How do you hold on to a protein surface that mixes positive charges, small polar groups and oily side chains? That is the problem posed by our target, a bacterial transcriptional regulator of the TetR/AcrR family. A binder has to cover the nonpolar parts while offering partners to the polar groups it takes away from water.

Here is the target: MNSKTKKTNQSKIILQAAFKCISTRGYANVSMREIADEAGVVLSQIHYYYKNKEGLFVEVIKLMMNDYLVEIEDHLKNGITPKEKISGLIIYFQEVLRGKPKLFRVLYDLSSMALWSETFSKLLSNLFSDVADLIDKYALNNITLKSNLSKYSSIAISRMIFGAMFGTAIQVILDPDEEKLPSALTSIELIFD

And here is our starting design, an 85-residue minibinder: MSRFSSLSDEELLEELFELYDEAQDRFGPLGGDRDPDDQEEAAAEIRALLSELKRRGISAAMKEQFIELFEAMGDDAMVEFIRSL

Predicted structure:
């Protein structure tokens, strides 16, 4: 009984240390020993919970993204019209992009690695699907878009909306002096015009 | 062999994980080192550590501790190796 509870608490401390190290220096530049030192544990204790650095990073991503998926869903629920739902999501995304740049650094690190690792490819694909499914469920399913867009499925448009947000976010990170670039995301709302 | 002979059983376990982690970083799907001589050198170092464990043996208490760890990791080959000590 207590062993399971102890594992959960210590494993969460390790995940938090891993996120801190990786989000600061990049996945490739952080060793498991450095994460162990940050967490205040010995290296074998990390391996008790996580087979290797890939497995550890998978669980870091799952832990941190769970909170953001909940927030995305909540914002999509709060609007009344589909346009209001998408507008709320965009505002939330802009706030996260402004306030949590380390999150995006970790996600783009994952994106690069997903091209070469089946483990990370599955993780990222599931994350993309989860976000697109929320957009589709709350905002686009059962609505009629302009005739030019109506030939595409609502899920395809949902994927393009997230793709536009995700693709814009890296450009904002790489060119922070382009102060109008984050606000350009509101152009996504034109799909309703 | 000599650099491992002075390490305690616990220190050898920690060093084993250090070597595994370094190999994963260097030679794994995200690493850049594809030189087979480098891979063989790293594998030889791991084999030397395992040979030291086999030479010295370890206490029943340490065996149980190591087996529990490697069972949790799902490393059946290492569980068999530790049991043979």

Every structure and effect we discuss is computed, and none has been confirmed by experiment.

Most of the contact comes from the binder's helix 1. Its E14 lies against target V42, L43 and S44, hydrogen bonding to the backbone of L43 and S44 and to the S44 side chain. Binder L13 also touches target S44, and binder F17 covers target L43, S44 and H47. Further along, binder D21 rests on target M32 and hydrogen bonds to target H47, while binder E18 and D25 form salt bridges with target R33 and K53, respectively.

From a loop, binder L30 reaches target Y27, M113 and F120. In helix 3, binder L69 and A72 meet target Y48, and binder M73 meets target H47. Each mutant is made from, and compared with, the best design so far, which we call the working design.

## Mutant 1

We begin with E18→Q + L30→G, which is expected to reduce affinity sharply. Glutamine lacks the charge that pairs with target R33, and glycine has no side chain to lay against target Y27, M113 and F120. No reliable bound structure emerges, and either loss could be responsible.

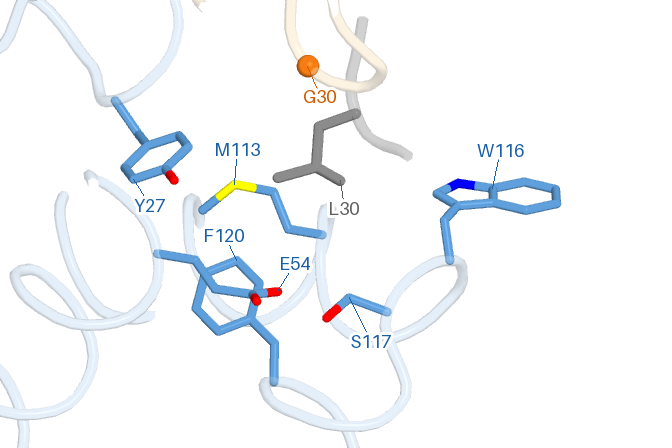
Binder L30→G is shown near target Y27, M113 and F120, with the old side chain gray, the new one orange and target residues blue. Dashes in these pictures mark polar contacts in a single prediction; a bond that most other predictions lack is treated as absent in the text.

## Mutant 2

F17→Y + E18→K is predicted to be highly damaging. Tyrosine adds a hydroxyl to the ring covering target L43, S44 and H47, and lysine reverses the charge facing target R33. Repulsion is a plausible cause, but the binder cannot be placed with confidence, so we cannot inspect the new contacts.

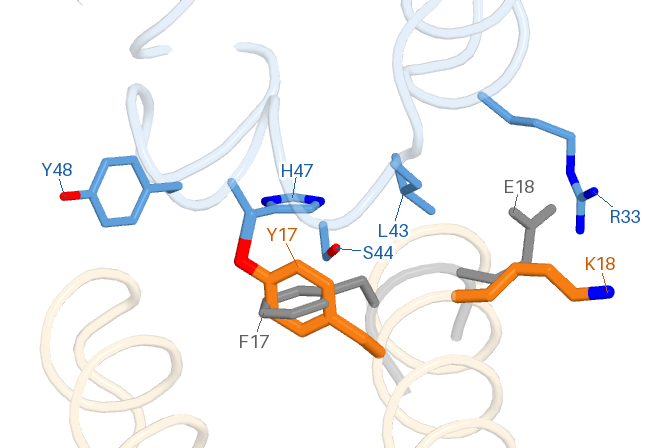
Binder F17→Y + E18→K appears with target R33, L43, S44 and H47.

## Mutant 3

E14→D + F17→Y is predicted to be neutral, and the working design stays as it is. The shorter acid gives up its hydrogen bonds to target L43 and S44 and forms a salt bridge with target R33, while tyrosine keeps the neighbors that phenylalanine had. Elsewhere, binder Y20 now touches target H47 and N52, and binder L69 trades target Y48 for K51. These gains and losses may roughly cancel.

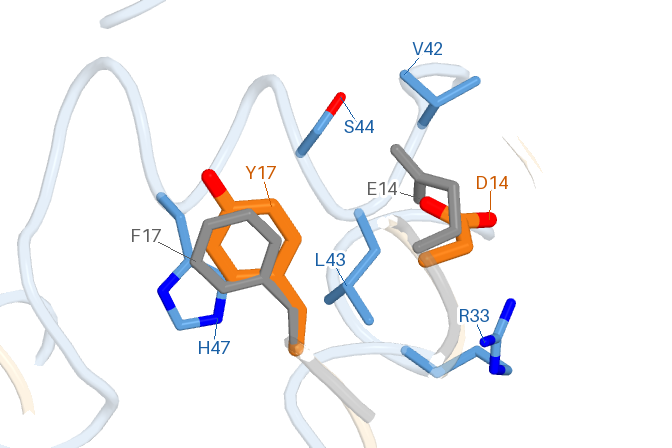
Binder E14→D + F17→Y is drawn beside target R33, V42, L43, S44 and H47.

## Mutant 4

Next comes E14→H + L30→I, which the calculation strongly disfavors. Histidine replaces the carboxylate that accepts hydrogen bonds from target L43 and S44. Isoleucine stays oily but branches closer to the backbone, so it may fit differently against target Y27, M113 and F120. The complex is too uncertain to show what either does.

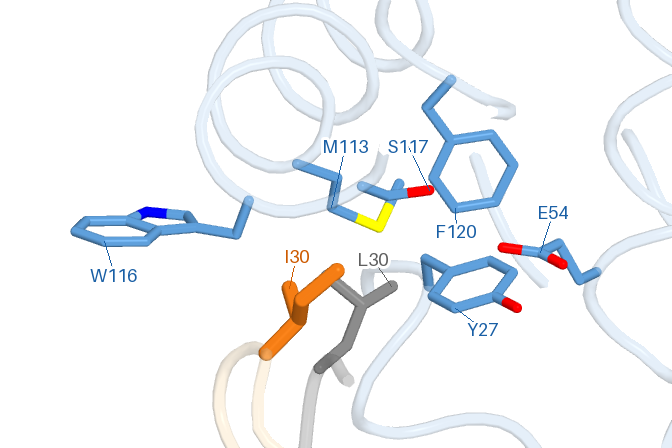
Binder L30→I is shown with target Y27, M113, W116 and F120.

## Mutant 5

With F17→I + P29→F, the design is predicted to bind worse. A branched side chain replaces the ring over target L43, S44 and H47, and a loop proline that only grazes target W116 becomes a large aromatic. Altered packing or a looser loop might explain it, though we have no dependable structure to check.

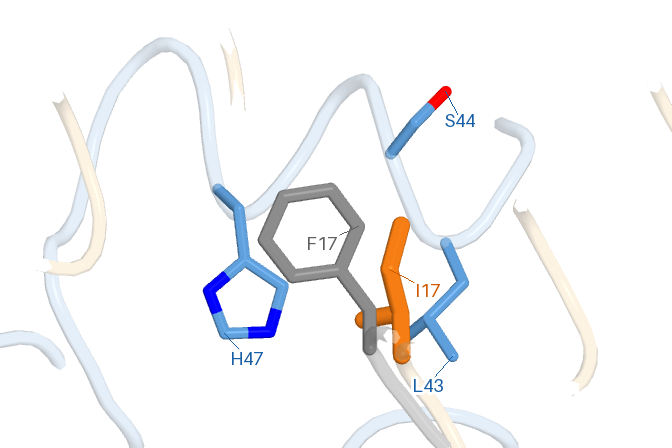
Binder F17→I appears beside target L43, S44 and H47.

## Mutant 6

E14→A + D25→L is predicted to be severely deleterious. Neither new side chain can do the polar work of the old one: hydrogen bonding to target L43 and S44 in the first case, pairing with target K53 in the second. Losing both may be why the binder finds no convincing position.

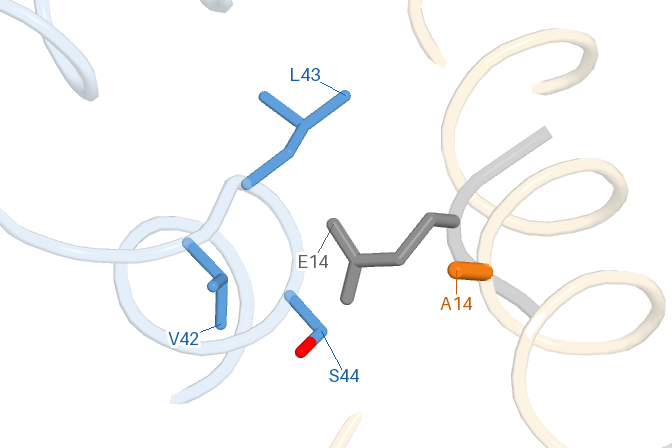
Binder E14→A is shown near target V42, L43 and S44, with the mutant overlaid on the working design's pose.

## Mutant 7

For D25→A + L30→Y, the expectation is a large drop in affinity. Alanine cannot form the salt bridge to target K53, and tyrosine brings a bigger, partly polar ring to where leucine meets target Y27, M113 and F120. How this mutant would sit is unresolved.

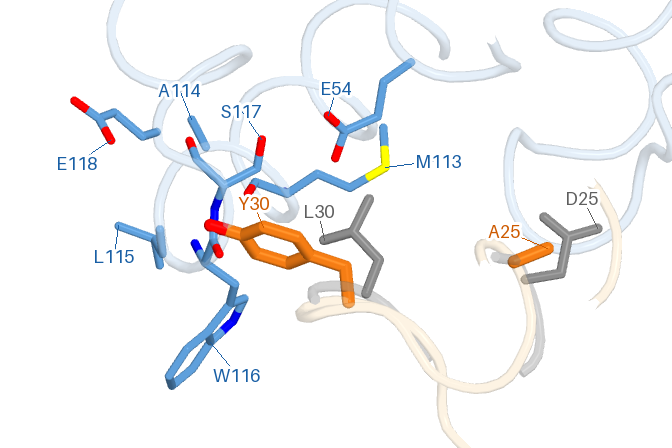
Binder D25→A + L30→Y, superimposed on the working design's pose, is drawn with target E54, M113 and W116.

## Mutant 8

Now take D21→F + M73→D, which is predicted to bind far worse. Both positions contact target H47. Phenylalanine cannot keep aspartate's hydrogen bond to it, and a short acid is a poor stand-in for methionine's nonpolar contact. With no trustworthy complex, disruption around that histidine remains an inference.

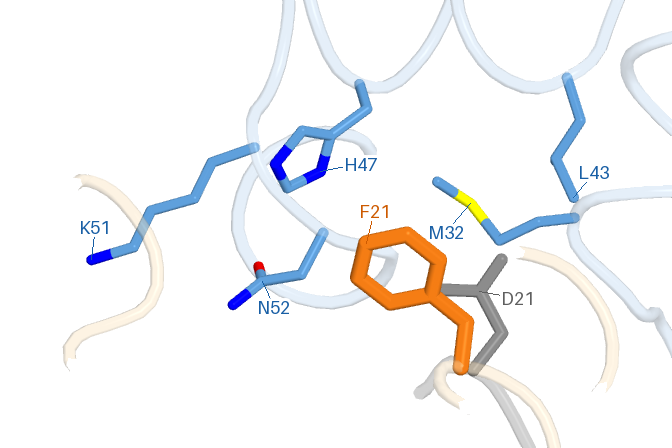
Binder D21→F is shown among target M32, L43 and H47.

## Mutant 9

D25→Q + L30→K is heavily disfavored by the calculation. Glutamine leaves target K53 without its negative partner, and lysine puts a charge where leucine meets the largely nonpolar target Y27, M113 and F120. Either could be costly, and the prediction settles on no clear arrangement.

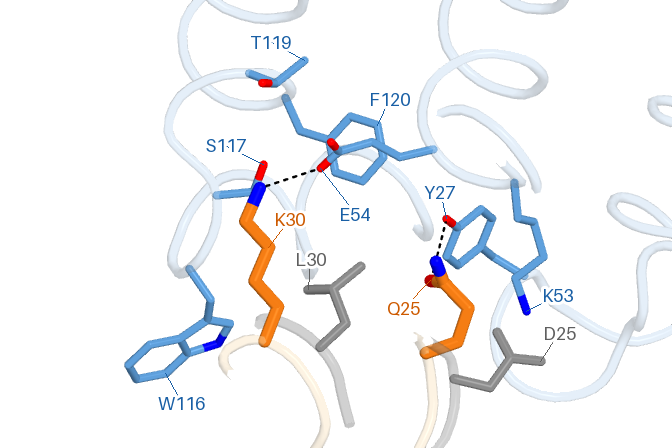
Binder D25→Q + L30→K appears with target Y27, K53 and F120.

## Mutant 10

What about E14→S + E18→D? It is expected to reduce affinity greatly. Both side chains become shorter, and serine also drops a charge. They may fall short of the original partners, target L43, S44 and R33, although the binder's placement is too doubtful to confirm this.

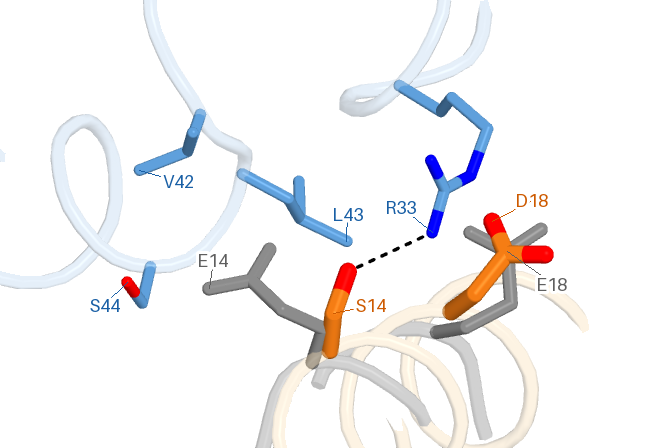
Binder E14→S + E18→D is drawn near target R33, V42, L43 and S44.

## Mutant 11

F17→Y + D25→S is predicted to be very damaging, and no well-defined complex results. Tyrosine is accommodated against target L43, S44 and H47 in mutant 3, so suspicion falls on losing the salt bridge to target K53. But mutant 3 also changes binder E14, so the comparison is imperfect.

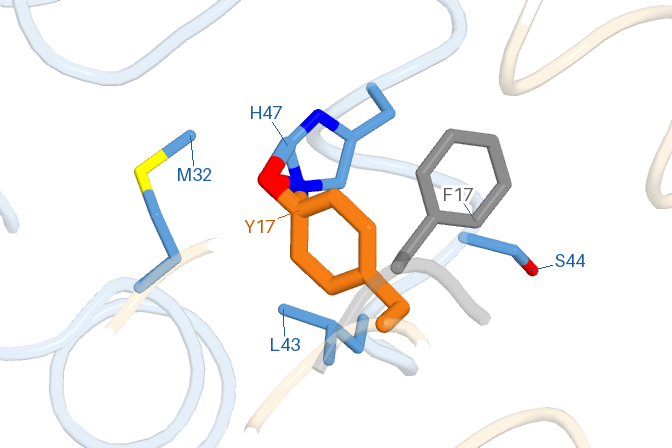
Binder F17→Y is shown beside target M32, L43, S44 and H47.

## Mutant 12

The pair E14→I + M73→V is predicted to bind much worse. Isoleucine's side chain cannot hydrogen bond to target L43 and S44, and valine has less reach than methionine toward target H47. Both also tend to suit helices less well. Again, we have no credible bound structure to distinguish these explanations.

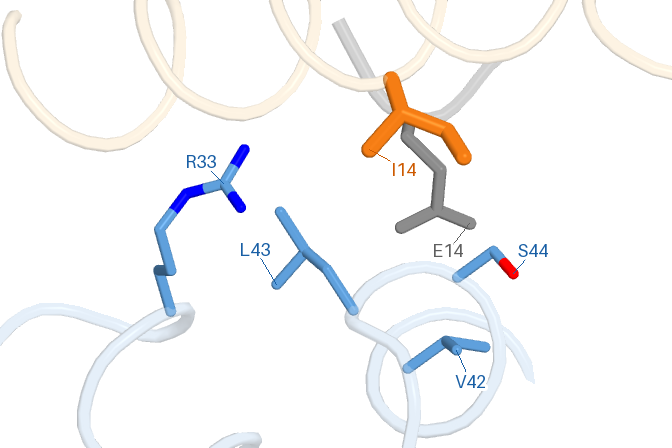
Binder E14→I appears with target R33, V42, L43 and S44.

## Mutant 13

Y20→Q + A72→K is expected to enhance affinity, and it becomes the working design. Binder position 20 has no persistent target contact before or after. Lysine at 72 rests on target Y48, as alanine did, and its longer chain and positive charge may suit an aromatic ring. Binder E14 no longer packs against target S44 but keeps its hydrogen bonds. The contacts do not clearly explain the gain, and neither replacement can be credited alone.

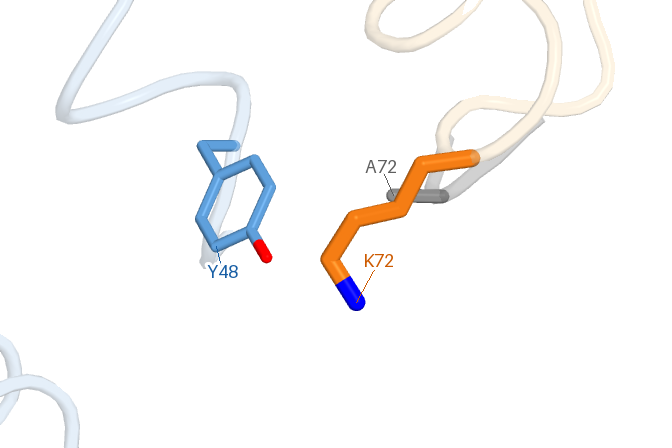
Binder A72→K is shown next to target Y48.

## Mutant 14

On that background, F17→L + Q65→E is predicted to be beneficial, and we carry both forward. Leucine covers target L43, S44 and H47, just as phenylalanine did. Binder L69 gains contact with target S44, while binder L30 loses target Y27. Perhaps the smaller side chain lets helix 3 settle differently. Position 65 in that helix has no lasting target contact in either form, but its new charge could still contribute.

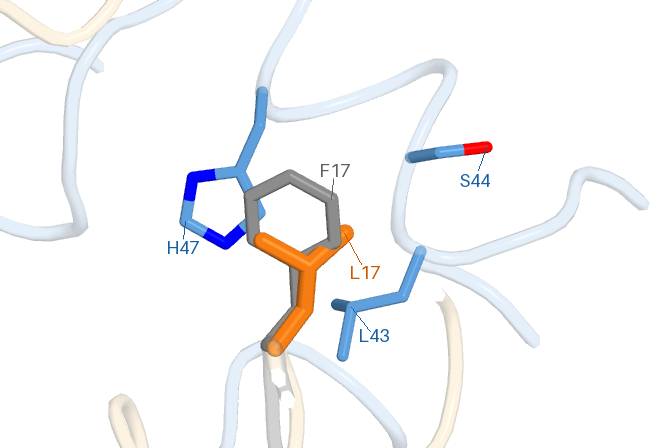
Binder F17→L is drawn against target L43, S44 and H47.

## Mutant 15

L17→Y + A60→S is predicted to be strongly deleterious, so we keep the working design. Tyrosine still meets target L43, S44 and H47, and binder position 60 makes no steady contact with the target either way. Binder L69, however, loses target S44 and H47. New contacts, from binder E14 to target S44, binder L30 to target Y27 and binder M73 to target K51, apparently do not compensate. The larger ring may displace helix 3 in this background, or serine may weaken that helix.

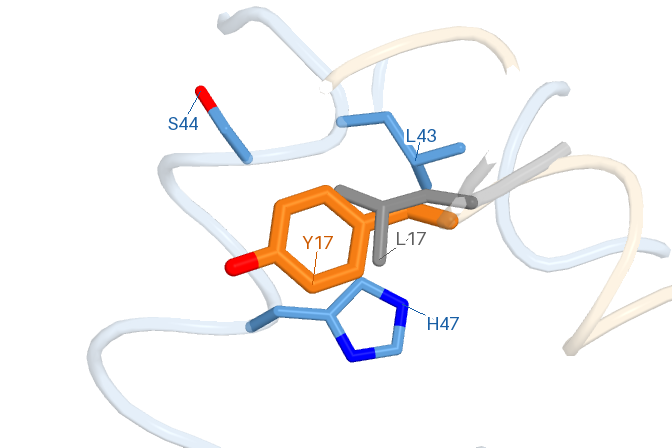
Binder L17→Y appears beside target L43, S44 and H47.

## What this target wants

The best design overall is mutant 14, which carries F17→L + Y20→Q + Q65→E + A72→K and is predicted to bind far better than the start, in a confidently modelled complex.

Here is its sequence: MSRFSSLSDEELLEELLELQDEAQDRFGPLGGDRDPDDQEEAAAEIRALLSELKRRGISAAMKEEFIELFEKMGDDAMVEFIRSL

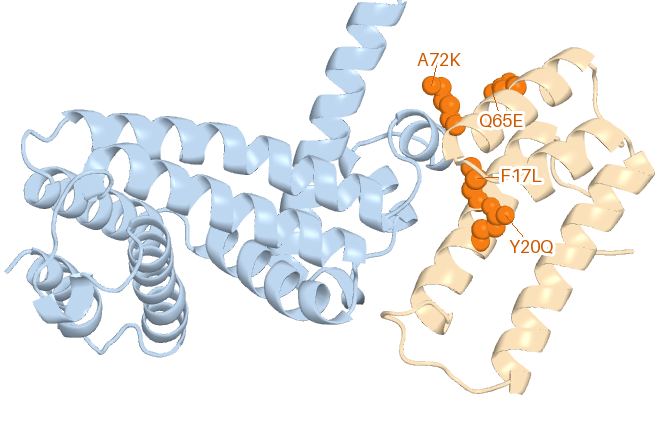
The whole final complex shows the target in pale blue, the binder in pale orange and the side chains that differ from the start as orange spheres.

So what do the predictions favor? First, an acidic face on binder helix 1: E14 for hydrogen bonds to target L43 and S44, E18 for target R33, D21 for target H47 and D25 for target K53. Every mutant that removes one of these charges is predicted to bind far worse, though always with a second replacement. Aspartate at 14 is tolerated alongside tyrosine at 17.

Second, they favor nonpolar packing around those acids: binder leucine 17 over target L43, S44 and H47, and binder leucine 30 against target M113 and F120. Helix 3 completes the surface, with binder L69, K72 and M73 together covering target S44, H47 and Y48. The favored residues at 17 and 72 arrive with changes at 65 and 20, so the evidence supports them as pairs.

Finally, the predictions argue against neutralizing or reversing the acids, against glycine, isoleucine, tyrosine or lysine at binder position 30, and against shortening binder M73, at least in the combinations tried. Tyrosine at 17 calls for caution, since it is tolerated in one pairing and strongly disfavored in the others.